# Fitting an antibody to a charged face of a dehydrogenase domain

How does an antibody grip a surface where acids and bases sit side by side, with few nonpolar groups between them? Any charge it buries loses contact with water and needs a partner in return. The surface here is a mostly loop-built site on the catalytic domain of a D-isomer specific 2-hydroxyacid dehydrogenase from Eubacteriales. All structures and binding outcomes below are computed predictions, not measurements.

Target: MGNMVRILITDGMDKNATTKLIESGFEVVEKHYEVEELKEKVKEFDVIVVRSATKIRKPIIDKALETKRLKLIIRGGVGVDNIDVNYAMEHGIQVMNTPNASSISVAELTIGHMFALARYIYILPMLL

Starting antibody Fv: VH: EVQLQQSGAELVRAGSSVKMSCKASGYTSPYYFMNWVKQRPGQGLEWIGYIYSDGDIIKYNEKFKGKTTLTVDKSSSTAYMQLRSLTSEDSAVYFCARFDNPDDNDEKIYWGQGTTLTVSS VL: DIQMTQTTSSLSASLGDRVTISCRASQDIYGDLNWYQQKPDGTVSLLIYYASKLKSGVPSRFSGSGSGTDYSLTISNLEQEDIATYFCQQDFSYPLTFGGGTKLEIK

Predicted starting complex, target first:
């Protein structure tokens, strides 16, 4: 579908940043889910943005892979110790960090990464 | 440096309520979770809950649901915890703490000095 | 809820000793384990995060290890300032839970 990309923001984001994402055509959900809830909810999103309070470990990634909807995990910050990066990337989920931890930088990098990923999702099948 | 300054010791009667504070000072990211932790004398630590820095996200340990109310005053960078219907089981030291991922350059784990609560019968 | 168990409630050791404090989780926590030091005055501070990562400014004689359900904190070359109670804590899932603590005393 050419419908909205759905973004989950788990650990908060500045309102100006979330407004910029919405204005760029994304649906934004801002909610912190504990592990058991996140296992179910992660299937409903194309992008998840985390900081330090949410862990993206093998149990979460396995659930995301049931639908293969999740394409991008963004760490709002430099460190990625809260994400099983190699496991995610081996299974086609990209992981990006944000060198500057400002909320505006996170939103701008999210937008850039989502446009790149969306073009691969939609353009490649059309060319084949 | 970020410091968490907690309010002073409290001596209160059983059945009453108490509200204690935790004020952040120093530069911090505006995007953090303030946690509260209980320690009874000579005992371990129990997580009570957290509140997000803008006050919109709150999670309680089920054990403390109904006992506690977490709030924040964004303008003063102060988090509050209210305990109601106090009993002797509520006598403890209460800590506030930020449990952000310390690997982030702008996120670190900090503990307040603790507030001692004594509930008299 | 994930139960964290520290089977040793107190330890006595000599200056310069190497001590190891164990912590066991009731299920896999995927390395999401922190170690805290509580000094006798009640002050709590982080030592180790993500099982093995040393917090900046913590002496290198502290180290953490483990995976799955079994974790440990090691203090090499014990010093007087290491008199404290040591807690493990998982931050994999809520509620966050702590071990019962291990009190370290110098003989």

Antibody residues are marked HC (heavy chain) or LC (light chain), and residues without either mark belong to the target. Numbering is sequential along each chain. Each variant is built on the running best, initially the starting design, and compared with it.

## The light chain at Lys55 and Arg57, and CDR-H3

LC Asp91, in CDR-L3, forms a salt bridge with target Lys55. Does the LC D91F variant retain, exceed or fall short of the predicted binding of the running best?

Result: It falls far short, and the change is discarded. The model cannot place this variant on the target with confidence. A phenyl ring probably leaves the lysine's charge without its partner, and may crowd it too.

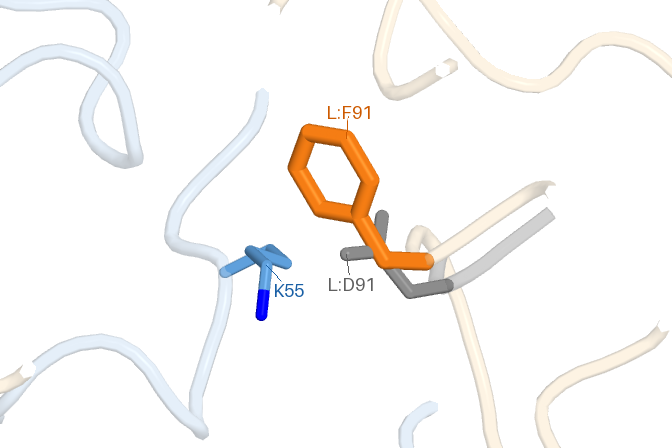
LC D91F near target Lys55, with the old side chain gray, the new one orange and target residues blue. Each close-up shows one of several predicted models, with close polar atoms joined by dashes; the discussion ignores those that don't recur across predictions.

HC Pro102, in CDR-H3, has no lasting target contact, while LC Phe92 rests against Val35 and Arg57. Gain, loss or no change from HC P102T + LC F92Y?

Result: A predicted gain, and this becomes the running best. The backbone of HC Thr102 hydrogen-bonds to Ser52 and Arg75, and LC Tyr92 keeps the phenylalanine's contacts. The antibody also shifts: HC Asn101 gains hydrogen bonds to Ser52 and the Ala53 backbone, while HC Tyr50 loses one to His32. Replacing proline frees a backbone NH and loosens the loop, which may help, but neither change is tested alone.

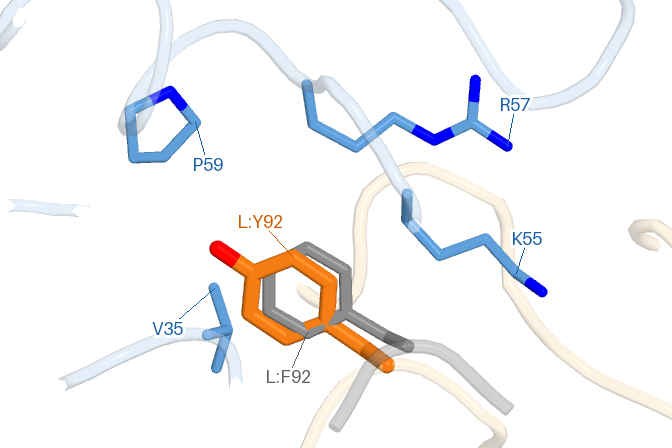
LC F92Y with target Val35, Lys55, Arg57 and Pro59.

LC Asp32, in CDR-L1, lies against Lys55 and forms a salt bridge with Arg57. Should the LC D32Y variant bind worse than the running best?

Result: Yes, it is predicted to bind far worse and is set aside. No reliable binding arrangement emerges. Tyrosine can hydrogen-bond, but that is probably a poor substitute for a negative charge beside two basic side chains.

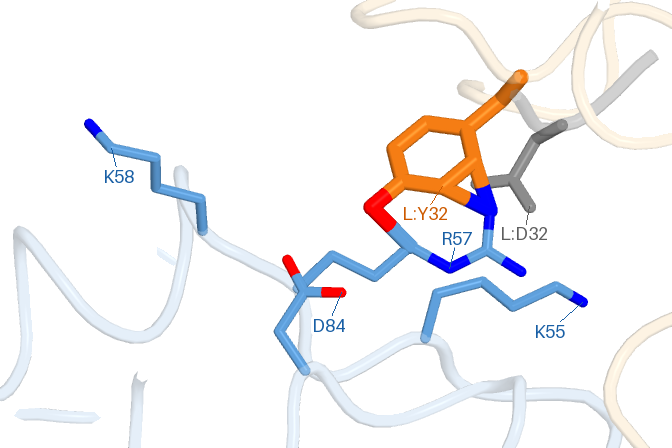
LC D32Y with target Lys55, Arg57, Lys58 and Asp84.

HC Asp106, in CDR-H3, makes no consistent contact with the target. What is the expected binding outcome of HC D106E?

Result: Probably unchanged binding, so the aspartate stays. Glutamate keeps the charge and reaches further, yet it finds no steady partner either. Elsewhere, HC Tyr31 gains a hydrogen bond to Ser103 and LC Tyr50 loses one to Arg57.

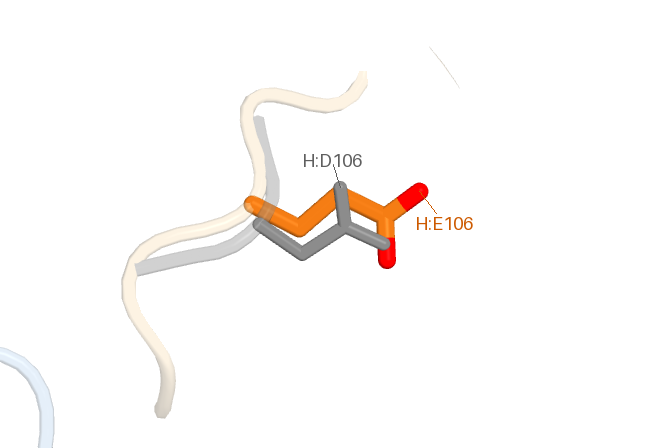
HC D106E, with no target residue near enough to be drawn.

## Loops facing His32, Arg57 and Ser52

HC Ile57, in CDR-H2, only grazes His32. What happens to binding if HC I57G is introduced?

Result: Predicted binding increases, and the variant becomes the running best. The glycine has no steady target contact. HC Tyr31 gains contacts with Arg51 and the Asp14 backbone, and LC Tyr50 with Lys55, while CDR-H3 loses hydrogen bonds to the backbone from Gly79 to Asp81. These exchanges do not clearly explain the gain, though glycine may let CDR-H2 relax.

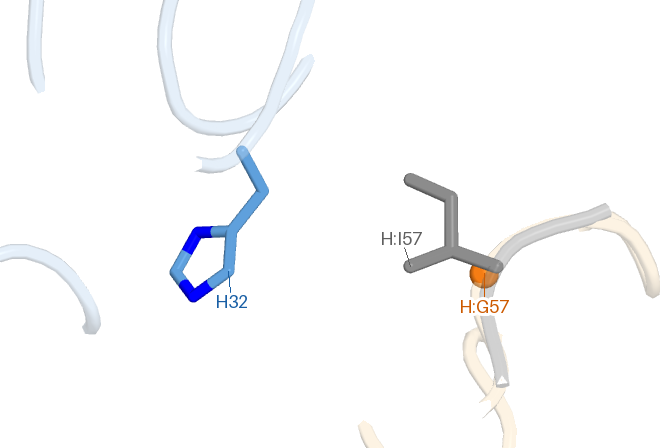
HC I57G beside target His32.

LC Asp32 still touches Lys55 and pairs with Arg57. Does LC D32W affect how the antibody binds?

Result: It seems to: predicted binding weakens sharply, and the change is dropped. As with tyrosine, the model finds no convincing complex. An indole can stack on arginine, but here that apparently cannot make up for the lost salt bridge, and its bulk may add to the cost.

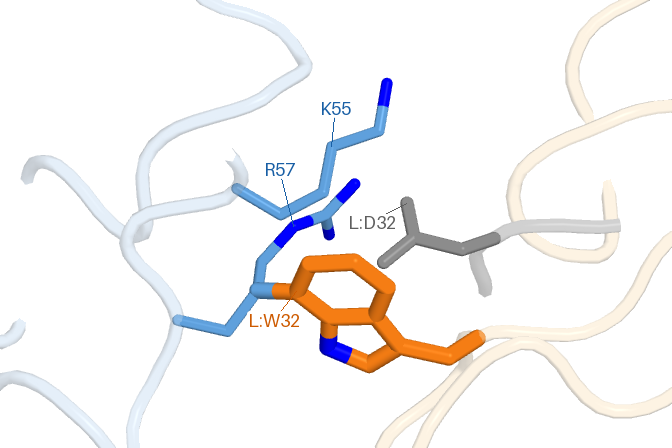
LC D32W with target Lys55 and Arg57.

HC Thr102 hydrogen-bonds through its backbone to Ser52 and Arg75. Does the HC T102S variant retain, exceed or fall short of the binding of the running best?

Result: It retains about the same predicted binding, and threonine stays. Serine makes the same backbone bonds, which suggests that threonine's methyl group matters little. Across the interface, LC Tyr50 trades contacts with Lys55 and Asn82 for one with Arg57.

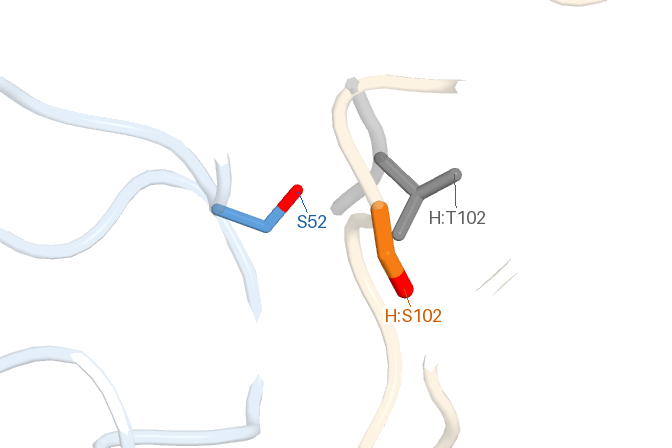
HC T102S beside target Ser52.

## Around Glu34

LC Tyr94, in CDR-L3, leans on Glu34. Gain, loss or no change from LC Y94K?

Result: A predicted gain, giving a new running best. Lysine still lies along Glu34 and now forms a salt bridge with it. HC Tyr50 also gains a hydrogen bond to Glu34, while HC Tyr52 loses one to the Asp11 backbone. The likely advantage is that lysine's long chain preserves the packing while its tip complements the acid's charge.

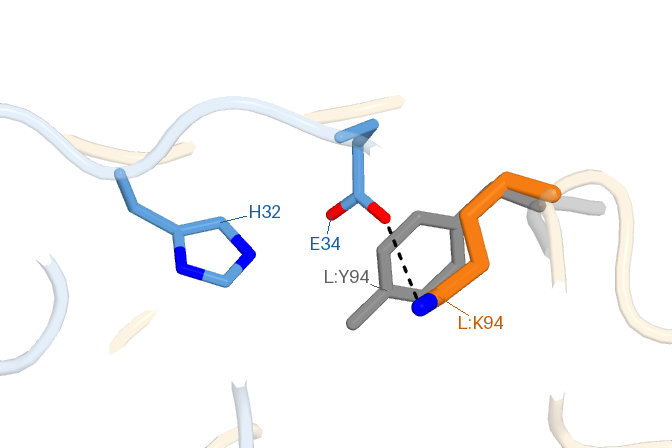
LC Y94K with target His32 and Glu34.

HC Lys59, in CDR-H2, also rests against Glu34. Should the HC K59N variant bind worse than the running best?

Result: No, it is predicted to bind about equally well, and the lysine is kept. The shorter asparagine hardly reaches Glu34, and HC Asn105 loses a hydrogen bond to the Gly79 backbone. With LC Lys94 already paired to the glutamate, a second lysine probably adds little.

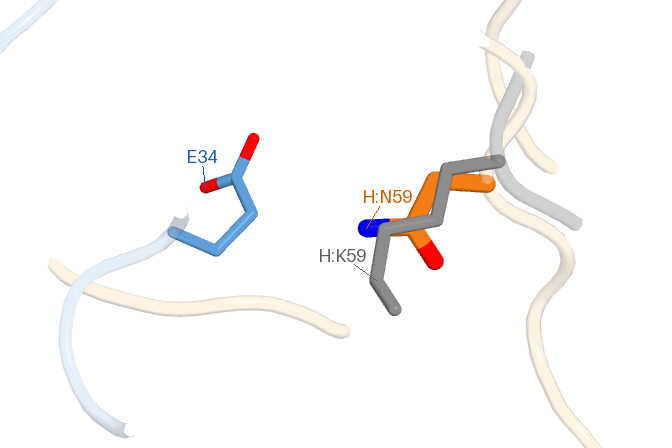
HC K59N beside target Glu34.

## Contacts in CDR-H1 and the other loops

HC Phe33, in CDR-H1, packs against His32 and Ala53, and LC Asp32 sits at Lys55 and Arg57. What is the expected binding outcome of HC F33V + LC D32S?

Result: Probably much diminished binding, so neither change is kept. HC Val33 has no lasting contact, and LC Ser32 merely brushes Arg57. New interactions, including a salt bridge from HC Glu107 to Lys55, do not compensate. Losing the LC aspartate is a likely cause, but the missing phenyl ring may contribute as well.

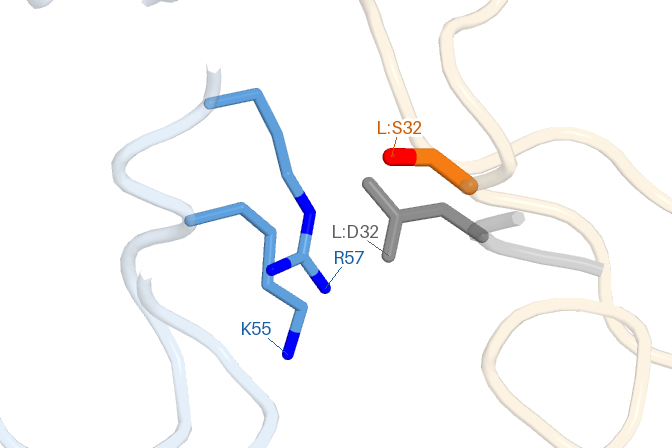
LC D32S with target Lys55 and Arg57.

Next to the salt bridge between LC Asp32 and Arg57, LC Tyr92 covers Val35 and Arg57. What happens to binding with LC D32G + LC Y92N?

Result: Predicted binding decreases steeply, and the running best stands. LC Gly32 holds no steady contact and LC Asn92 only skims Val35, so Arg57 loses both an acid and a ring. The two effects cannot be separated. Still, every replacement of LC Asp32, bulky or small, removes the carboxylate and appears in a much weaker predicted binder, which points to charge as the common factor.

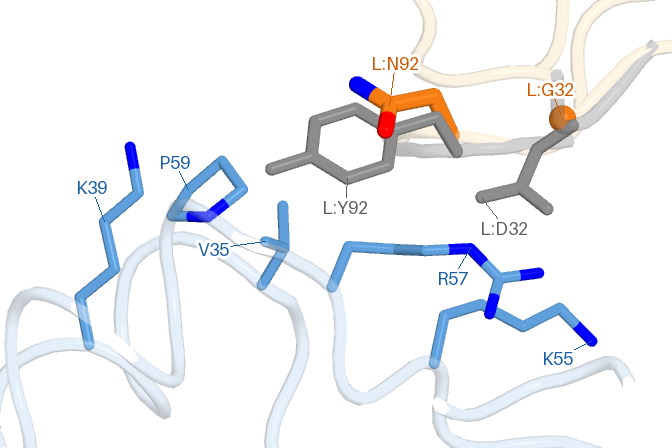
LC D32G + LC Y92N with target Val35, Lys39, Lys55, Arg57 and Pro59.

HC Tyr31 touches Gly12 and Arg51. HC Asp103 forms a salt bridge with Arg51, contacts Gly77 and Ala101, and bonds backbone to backbone with Val78. Does HC Y31S + HC D103L affect binding?

Result: It doesn't appear to in the prediction, and the pair is not carried forward. HC Ser31 makes only glancing contact with Asp11 and Arg51. HC Leu103 packs against Arg51, Gly77 and Ala101, keeps the Val78 bond, and adds backbone hydrogen bonds to Arg75 and Gly79. These gains may offset the lost ring and charge, so this salt bridge looks replaceable, at least in this combination.

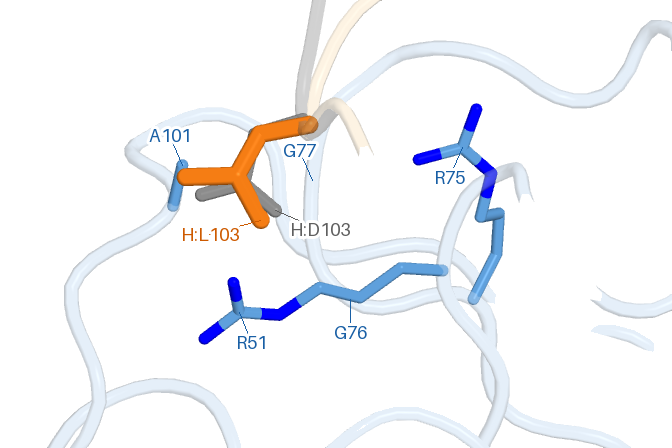
HC D103L with target Arg51, Arg75, Gly76, Gly77 and Ala101.

HC Tyr31 remains against Gly12 and Arg51, while HC Tyr52 scarcely meets Asp11. Does the HC Y31W + HC Y52R variant retain, exceed or fall short of the binding of the running best?

Result: It exceeds it in the prediction and becomes the running best. HC Trp31 spreads across Asp11, His32 and Ala53, whereas HC Arg52 just grazes His32. HC Asn101 and LC Asp91 gain backbone hydrogen bonds to Arg51 and Lys55, respectively, while a few contacts disappear, including that of HC Lys59 with Glu34. The broad indole is a plausible source of the gain, but no variant separates it from the arginine.

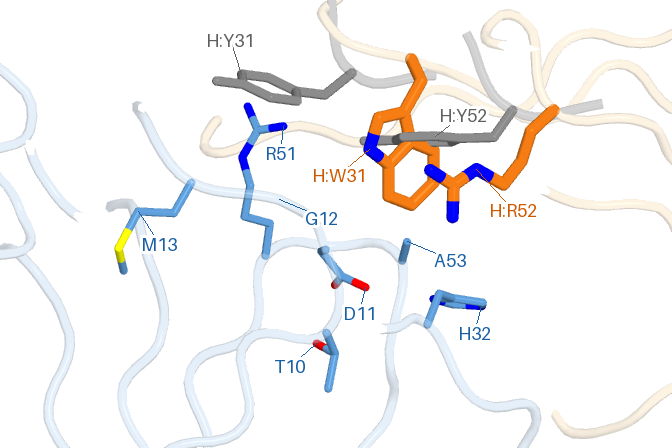
HC Y31W + HC Y52R with target Asp11, Gly12, His32, Arg51 and Ala53.

LC Ser93, in CDR-L3, lies at the fringe of Val35. Gain, loss or no change from LC S93T?

Result: No appreciable predicted change, so serine stays. Threonine touches Val35 just as lightly, suggesting that its extra methyl group has little to cover. Elsewhere, LC Tyr50 gains contact with Lys55 and HC Tyr50 loses its packing against Glu34.

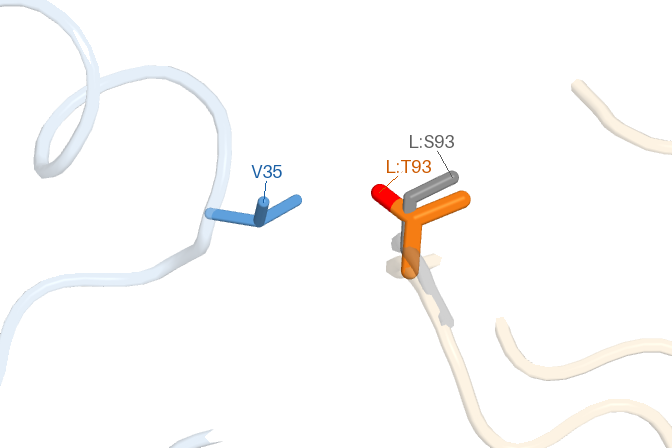
LC S93T beside target Val35.

## The whole interface

The best design overall carries HC Y31W + Y52R + I57G + P102T and LC F92Y + Y94K. It is predicted to bind far better than the starting design, with a confidently modelled interface.

Final antibody Fv: VH: EVQLQQSGAELVRAGSSVKMSCKASGYTSPWYFMNWVKQRPGQGLEWIGYIRSDGDGIKYNEKFKGKTTLTVDKSSSTAYMQLRSLTSEDSAVYFCARFDNTDDNDEKIYWGQGTTLTVSS VL: DIQMTQTTSSLSASLGDRVTISCRASQDIYGDLNWYQQKPDGTVSLLIYYASKLKSGVPSRFSGSGSGTDYSLTISNLEQEDIATYFCQQDYSKPLTFGGGTKLEIK

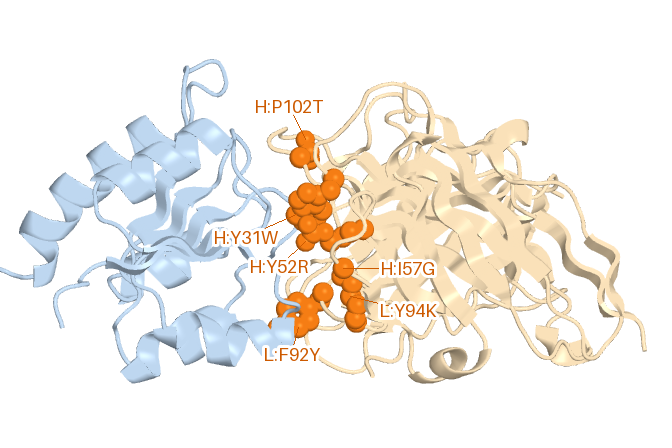
The final complex, with the target pale blue, the antibody pale orange and side chains that differ from the start as orange spheres.

The predictions favor matched charges along the light chain: aspartates at LC 91 and LC 32 facing Lys55 and Arg57, and lysine at LC 94 facing Glu34. LC Lys53 also pairs with Asp81, though it is never varied.

The favored design surrounds these pairs with rings. LC Tyr92 covers Val35 and Arg57, LC Tyr30 covers Arg57 and Pro59, and HC Trp31 and HC Phe33 lie over His32 and Ala53. Their individual contributions remain unresolved.

CDR-H3 binds largely through its backbone, reaching Arg51, Ser52, Arg75 and Val78, and threonine or serine serves equally at HC 102. Glycine is preferred to isoleucine at HC 57, while the substitutions tried at HC 59, HC 106 and LC 93 make little difference. Above all, the predictions favor keeping both light-chain aspartates and avoiding uncharged replacements, since every variant lacking either one is modelled as a far weaker binder.